Q: A phenylalanine on one of the target's strands lies against the binder, with glutamates and lysines nearby. What are these proteins?

A: The target is a tRNA 5-hydroxyuridine methyltransferase from Bacillota, and its partner is a 92-residue minibinder. All structures and binding outcomes here are computed predictions, not measurements.

Q: The target sequence is: MKAKRNITNDLVTDYINGFYAPLTDELGKLRVDSEEKNVPIILKETESFLKTFLGVIKPARILEIGCAVGYSAMFFAQLTGAEVYTIEKNSEMVETAVKNIESLGYAEKINVFEGDGEEIAELLKKEGTKPFDVVFIDAAKSHYQRFFDACLPLCGPDTVIIADNVLFKGRIADDKYDPDGKYKTNIRRMREFIAYIMNKPSLDSSILAVGDGLSITRFKTI

The starting binder, and so the current lead, is: DDEEDEEIERAVFRALLFEDPSEERAKKNGGAPKVPVPSINSDRSPSALRARFDSLAAAVFAETGSERLIRRLYASARENVPEQFSAADDDD

Predicted complex (target, then binder):
Amino acid sequence: MKAKRNITNDLVTDYINGFYAPLTDELGKLRVDSEEKNVPIILKETESFLKTFLGVIKPARILEIGCAVGYSAMFFAQLTGAEVYTIEKNSEMVETAVKNIESLGYAEKINVFEGDGEEIAELLKKEGTKPFDVVFIDAAKSHYQRFFDACLPLCGPDTVIIADNVLFKGRIADDKYDPDGKYKTNIRRMREFIAYIMNKPSLDSSILAVGDGLSITRFKTI
Amino acid sequence: DDEEDEEIERAVFRALLFEDPSEERAKKNGGAPKVPVPSINSDRSPSALRARFDSLAAAVFAETGSERLIRRLYASARENVPEQFSAADDDD
């Protein structure tokens, strides 16, 4: 049973997702297995948008915070041919992701780091890694600003930063969508993150009502 | 060439700043690791990191024979990890 998201009309969402197709049969099988086990992966409408959007950007290097079972990392590698760095702090998820990456043939494109996203990003900067063309944030919602800020030194002037699930099933729009107050901290932190990226003069950001919400940020030219 | 030197330099700092338990994990599972999984180095004390860096630099010299690359490595360490190299380690 899918929880109501309070973002888009369910009939419209179902119509759009009727056109969804995975990039490969193997990724399609991984999506079905993950959905059956309630393992988090990007929504079909999010995947469909990113397929087109990243086809325009054509990134060579992608940094992901939040690997989970490796679905989006393999999606990025398959779609773009990019070198993918992905960070995951949960050891069981890392183990699962590595098995998937090896068995599906993405080992030469995907670099998996185990640890906190902020700490790993800081160490990546210290080791002198090249800037990333795309940064994708899909991790703990109370920490998006922390992750965003930690990734800034890893960005070049043309980097696009994407954060997934920023609308949090519509809960950020009105407190009535969290009537039991279960998500107060996540909602407050996400509202702060959204305000930060929307109001910072050096950034050009948009919030899209696709899936559970996407933010897209680029750096303004001087 | 400068591109090869940069790759060696990044590999040294990767080994300095991260550890990779994937080899131990592969032994438990009875296979060789195919995907490295670097994680944050558990002993990040200044003296431990300095000793590890010195050992890595020695290994690079043994492999390459390049004094220029070694000087580059130590210059980069002072820039990138200054807390480990900021005290009393002046080179001429």
């Amino acid at each position: 049973m899918k929880a109501k998201r309070n973002i888009t009309n369910d009939l419209v969402t179902d119509y759009i997702n009727g056109f969804y197709a995975p990039l490969t049969d193997e990724l399609g099988k991984l999506r079905v297995d993950s959905e059956e086990k309630n393992v988090p992966i990007i929504l079909k409408e999010t995947e469909s948008f990113l397929k087109t959007f990243l086809g325009v950007i054509k990134p060579a290097r992608i940094l992901e915070i939040g690997c989970a079972v490796g679905y989006s990392a393999m999606f990025f590698a398959q779609l773009t041919g990019a070198e993918v760095y992905t960070i995951e702090k949960n050891s069981e998820m890392v183990e699962t992701a590595v098995k998937n990456i090896e068995s599906l043939g993405y080992a030469e494109k995907i670099n998996v780091f185990e640890g906190d996203g902020e700490e790993i990003a800081e160490l990546l900067k210290k080791e002198g890694t090249k800037p990333f063309d795309v940064v994708f944030i899909d991790a703990a919602k109370s920490h998006y600003q922390r992750f965003f800020d930690a990734c800034l030194p890893l960005c070049g002037p043309d980097t696009v930063i994407i954060a997934d699930n920023v609308l949090f099933k519509g809960r950020i729009a009105d407190d009535k969508y969290d009537p039991d107050g279960k998500y107060k901290t996540n909602i407050r932190r996400m509202r702060e993150f959204i305000a930060y990226i929307m109001n910072k003069p050096s950034l050009d950001s948009s919030i899209l009502a696709v899936g559970d919400g996407l933010s897209i940020t680029r750096f303004k030219t001087i | 060439d400068d591109e090869e030197d940069e790759e060696i330099e990044r590999a040294v700092f990767r080994a300095l700043l991260f550890e990779d338990p994937s080899e131990e994990r592969a032994k438990k599972n009875g296979g060789a690791p195919k995907v490295p999984v670097p994680s944050i180095n558990s002993d990040r004390s200044p003296s431990a990191l300095r000793a590890r860096f010195d050992s890595l630099a020695a290994a690079v010299f043994a492999e390459t024979g390049s004094e220029r690359l070694i000087r580059r490595l130590y210059a980069s360490a002072r820039e990138n990890v200054p807390e480990q190299f900021s005290a009393a380690d002046d080179d001429d």

In the first round, is the binder mutation pair L17M/R44Y predicted to compromise recognition?

A: Yes, severely. L17, on the binder's first helix, rests against target K126 and E127, while loop residue R44 grazes target E119. The variant has no reliable docked position, and neither mutation can be singled out.

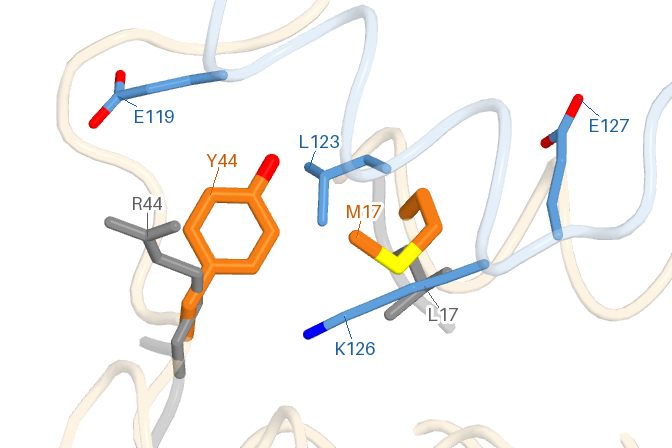
L17M/R44Y near target E119, L123, K126 and E127, with old side chains gray, new ones orange and target residues blue. Throughout, dashed lines are the polar contacts of just the one model drawn; only those that persist from model to model count as bonds in the text.

Q: Would swapping the current lead for S39V improve predicted binding?

A: No, it is a large setback. S39, on the binder's second strand, touches target E114. Valine usually suits strands, yet no convincing complex emerges, and that contact does not explain why.

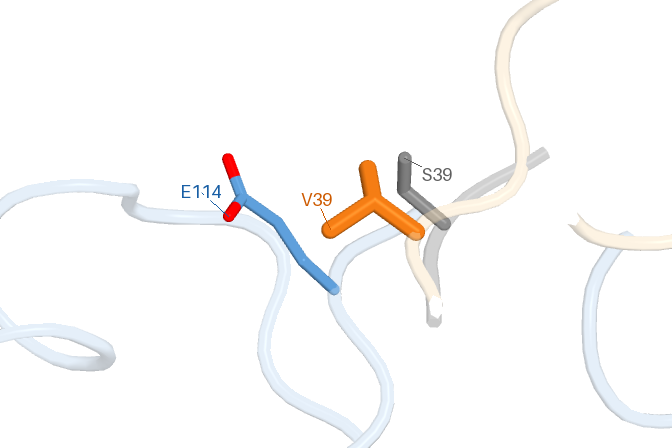
S39V beside target E114.

Q: Any predicted binding penalty from N29L/V35Y?

A: Yes, a heavy one. N29, on the binder's second helix, has no stable partner, but loop residue V35 nestles against target V98, E102 and A107, its backbone hydrogen-bonding to E102. Tyrosine may be too bulky there, though it is not tested alone and the variant's placement is uncertain.

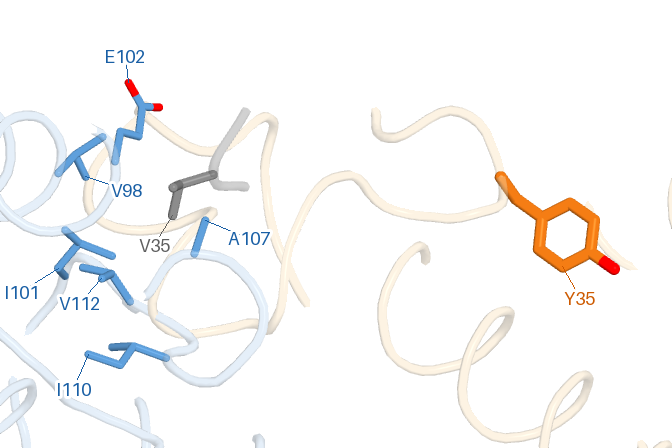
V35Y among target V98, I101, E102 and A107.

Q: Does L17Q/R44K reduce the modelled affinity?

A: Yes, sharply, leaving no dependable binding mode. Lysine keeps the charge near target E119, while glutamine puts a polar group where leucine meets target K126 and E127. Losing that greasy contact is a plausible cause, but both positions change.

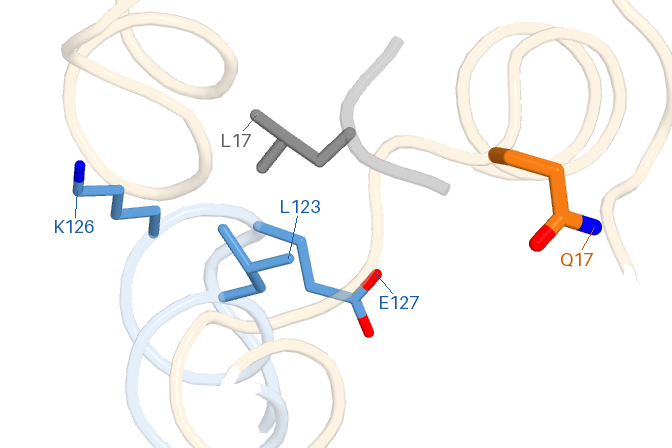
L17Q near target L123, K126 and E127.

Q: I need a binder at least as good as the current lead. Is K34G/V35N expected to clear that bar?

A: No, it falls far short, with no trustworthy fit. Glycine removes the side chain lying against target E102, and asparagine brings polarity to the patch around target V98 and A107. Either could unsettle this binder loop.

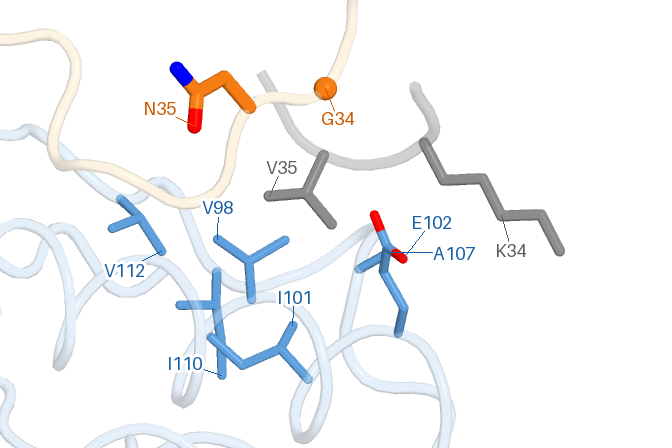
K34G/V35N near target V98, I101, E102 and A107.

Q: Does I40P compromise recognition in the model?

A: Yes, badly. I40, on the binder's second strand, sits against target E119, I120 and L123. Proline shortens the side chain and restricts the backbone, which this particular design may not accommodate, but no credible complex is available to check.

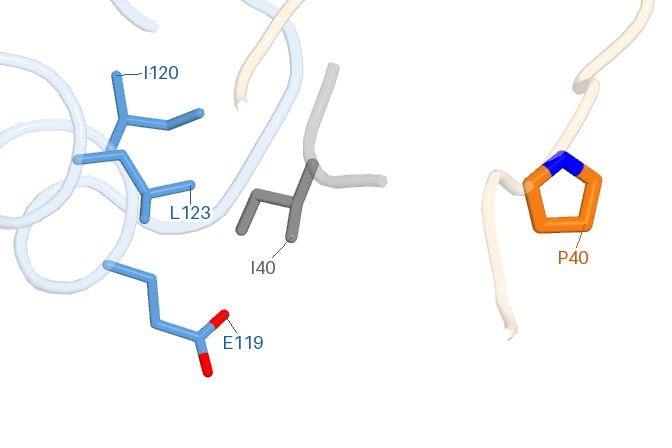
I40P beside target E119, I120 and L123.

Q: Would moving to R14F improve our predicted hit?

A: No, it is a major setback, and the docking becomes uncertain. R14, on the binder's first helix, lies against target F113 and forms a salt bridge with target E127. Phenylalanine cannot supply that charge pairing, which probably matters.

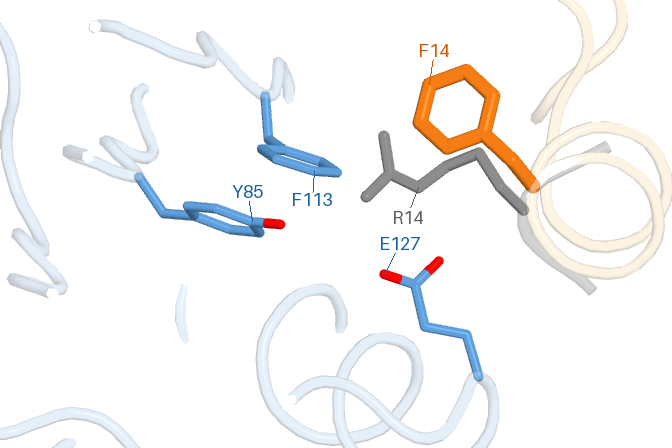
R14F near target Y85, F113 and E127.

Q: Any computed penalty from N29R?

A: None; it is a bonus, and this variant becomes the current lead. Neither asparagine nor arginine holds a lasting contact with the target here, so the contacts leave the gain unexplained.

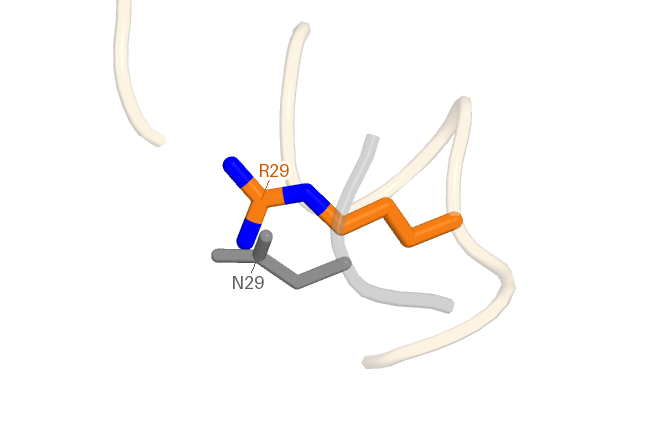
N29R, with no target residue near enough to be drawn.

Q: Does R14V/L17W lower the predicted affinity?

A: Yes, greatly, and the binder finds no clear position. In the current lead, R14 hydrogen-bonds to target Y85 besides contacting F113 and E127. Valine can make neither polar interaction, and tryptophan may crowd target K126 and E127. Their effects cannot be separated.

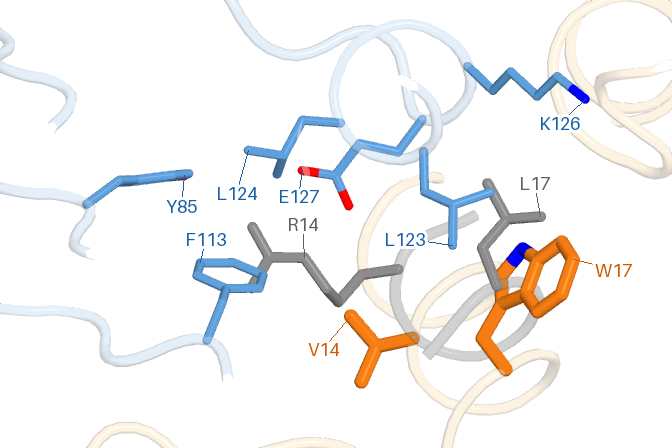
R14V/L17W near target Y85, F113, K126 and E127.

Q: Is R44W predicted to at least match the current lead?

A: No, it falls well short, without a reliable complex. R44 only brushes target E119, so direct contact hardly explains so large a drop. A bulky, uncharged ring may suit this loop poorly.

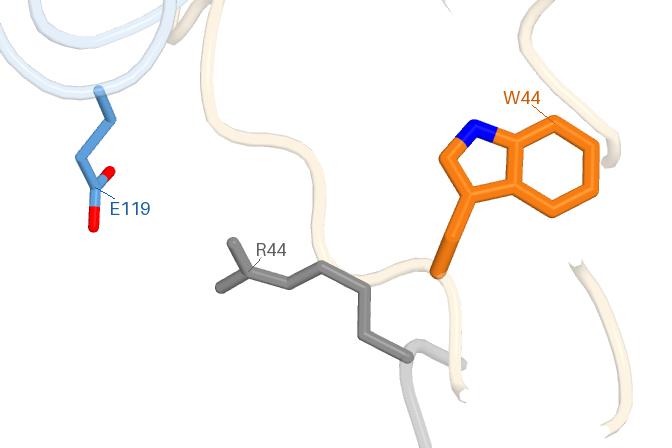
R44W near target E119.

Q: Is N80E expected to compromise recognition?

A: Yes, recognition suffers. On the binder's fourth helix, both asparagine and glutamate merely skim target K126. The added negative charge gains no salt bridge, and the contacts do not account for the decline.

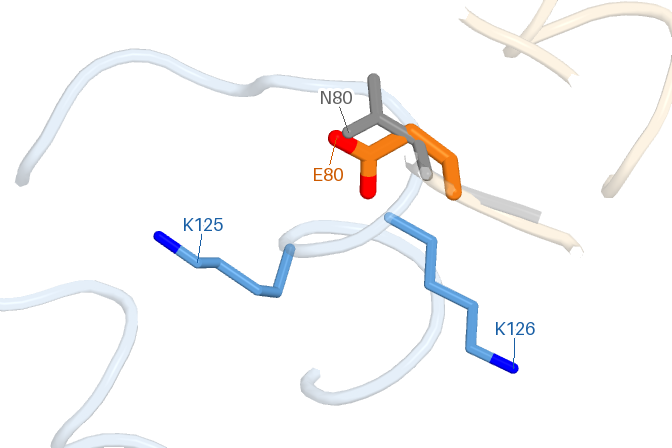
N80E near target K125 and K126.

Q: Would trading the current lead for P38Y/S39V improve modelled binding?

A: Yes, it is an improvement, and both mutations are carried forward. P38 already touches target F113 and shares a backbone hydrogen bond with target E114. Y38 keeps both and adds backbone bonding to target V112, plausibly because tyrosine has the amide hydrogen that proline lacks. V39 still touches target E114, and binder R44 gains a salt bridge with target E119. Since S39V alone fares badly in the starting design, its surroundings seem to matter.

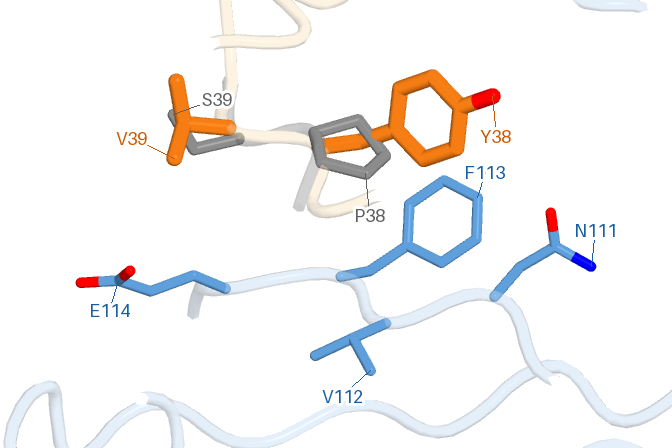
P38Y/S39V along target N111, V112, F113 and E114.

Q: Any predicted penalty from F18H/P33H?

A: Yes, a steep one, with no settled binding mode. F18, on the binder's first strand, fits against target F113, L123 and L124, whereas loop residue P33 scarcely reaches target E102. Polar histidine in that hydrophobic cluster is the likelier culprit, though it is not isolated.

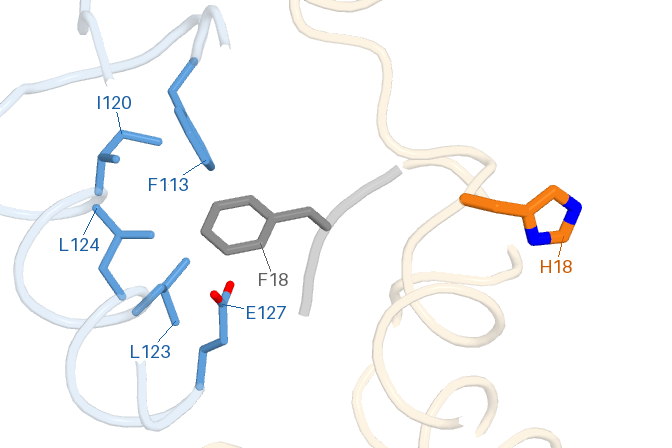
F18H among target F113, I120, L123 and L124.

Q: Does I40P, now made on the current lead, reduce the computed affinity?

A: No, it raises it, and the mutation is kept. Proline retains isoleucine's contacts with target E119, I120 and L123. Binder R44 now reaches target L123, while binder R10 loses touch with target G128 and K130. The mutation that hurts the starting design helps alongside N29R/P38Y/S39V, perhaps because the remodelled strand accommodates proline.

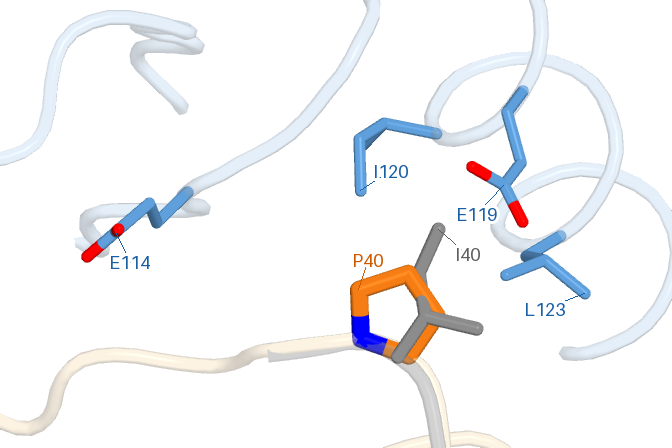
I40P near target E114, E119, I120 and L123.

Q: Is F13Y/R14E expected to be at least as good as the current lead?

A: No, it falls far below. On the first helix, Y13 leans on target E127 as F13 does. E14, however, gives up arginine's contacts with target Y85 and F113 and replaces the salt bridge to E127 with like charges side by side. Binder R25 also loses its salt bridge to target E114. The charge reversal is the natural suspect, although two residues change.

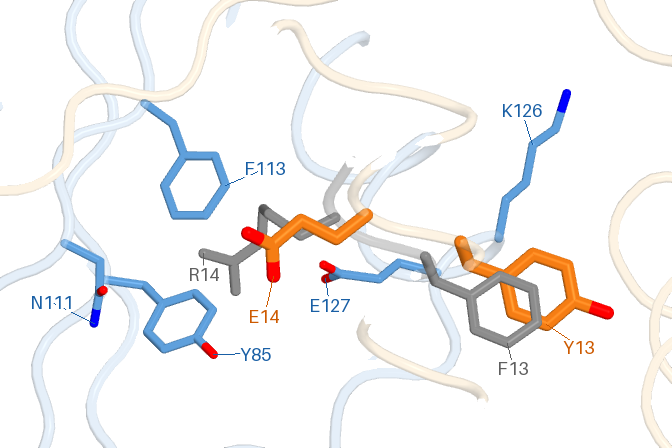
F13Y/R14E near target Y85, F113, K126 and E127.

Q: Does R10F/P21V compromise predicted recognition?

A: No, recognition improves, and this becomes the current lead. R10, on the first helix, bonds with target E83 and Y85 but sits near the positive target R61. F10 instead lies across target E127, G128 and T129, possibly trading mixed electrostatics for better packing. Loop position 21 has no consistent target contact before or after, and binder R29 gains a salt bridge with target E95 and contact with K99. The credit belongs to the pair.

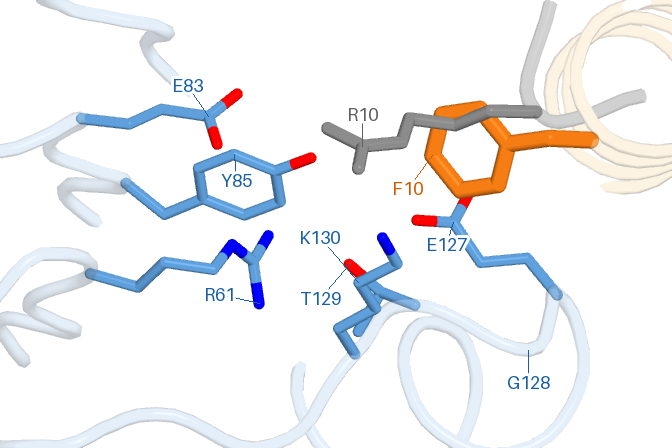
R10F near target R61, E83, Y85, E127, G128 and T129.

Q: Would switching to R14E alone improve predicted binding?

A: No, it is a setback. Glutamate still touches target E127, but carries the same charge and loses the salt bridge, the hydrogen bond to target Y85 and the contact with target F113. This supports a preference for arginine here.

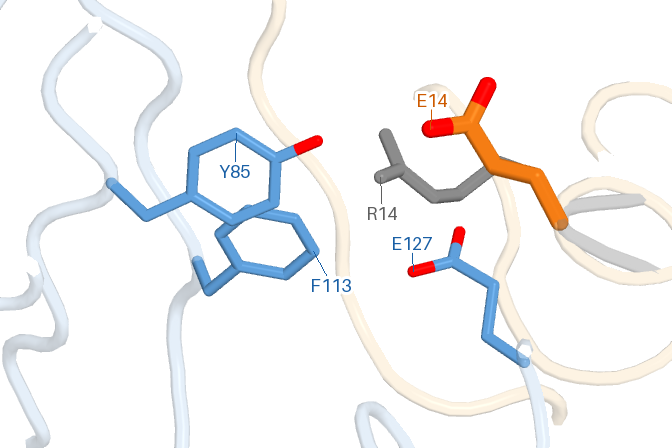
R14E near target Y85, F113 and E127.

Q: Which design is best overall?

A: The one carrying R10F/P21V/N29R/P38Y/S39V/I40P, predicted to bind far better than the start and modelled with a confident interface.

Its sequence is: DDEEDEEIEFAVFRALLFEDVSEERAKKRGGAPKVPVYVPNSDRSPSALRARFDSLAAAVFAETGSERLIRRLYASARENVPEQFSAADDDD

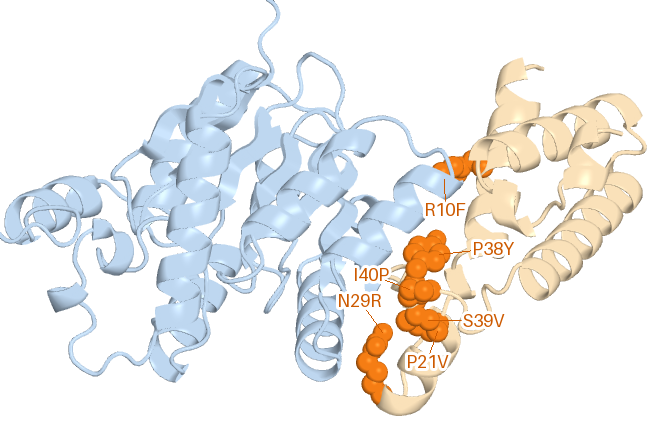
The whole final complex, with the target pale blue, the binder pale orange and side chains that differ from the start as orange spheres.

Q: What does this target want from a binder?

A: The predictions favor hydrophobic packing ringed by complementary charges. Binder F18 covers target F113, L123 and L124, while L17 and P40 also meet L123, and F10 and F13 flank target E127. Small, nonpolar V35 fits beside target V98, I101 and A107, and the backbones of binder P36 and Y38 pair with the target strand at V112 and E114.

Around these, the models favor arginines facing target glutamates: R14 with E127, R25 with E114, R29 with E95 and E102, and R44 with E119. Binder E83 pairs with target K126.

They disfavor an aromatic or acidic residue at binder position 14, tryptophan at 44 and glutamate at 80. Replacing L17, F18 or V35 also looks risky, though those change only in pairs. V39 and P40 are favored only in the designs that also carry R29 and Y38, so that strand is best judged as a unit.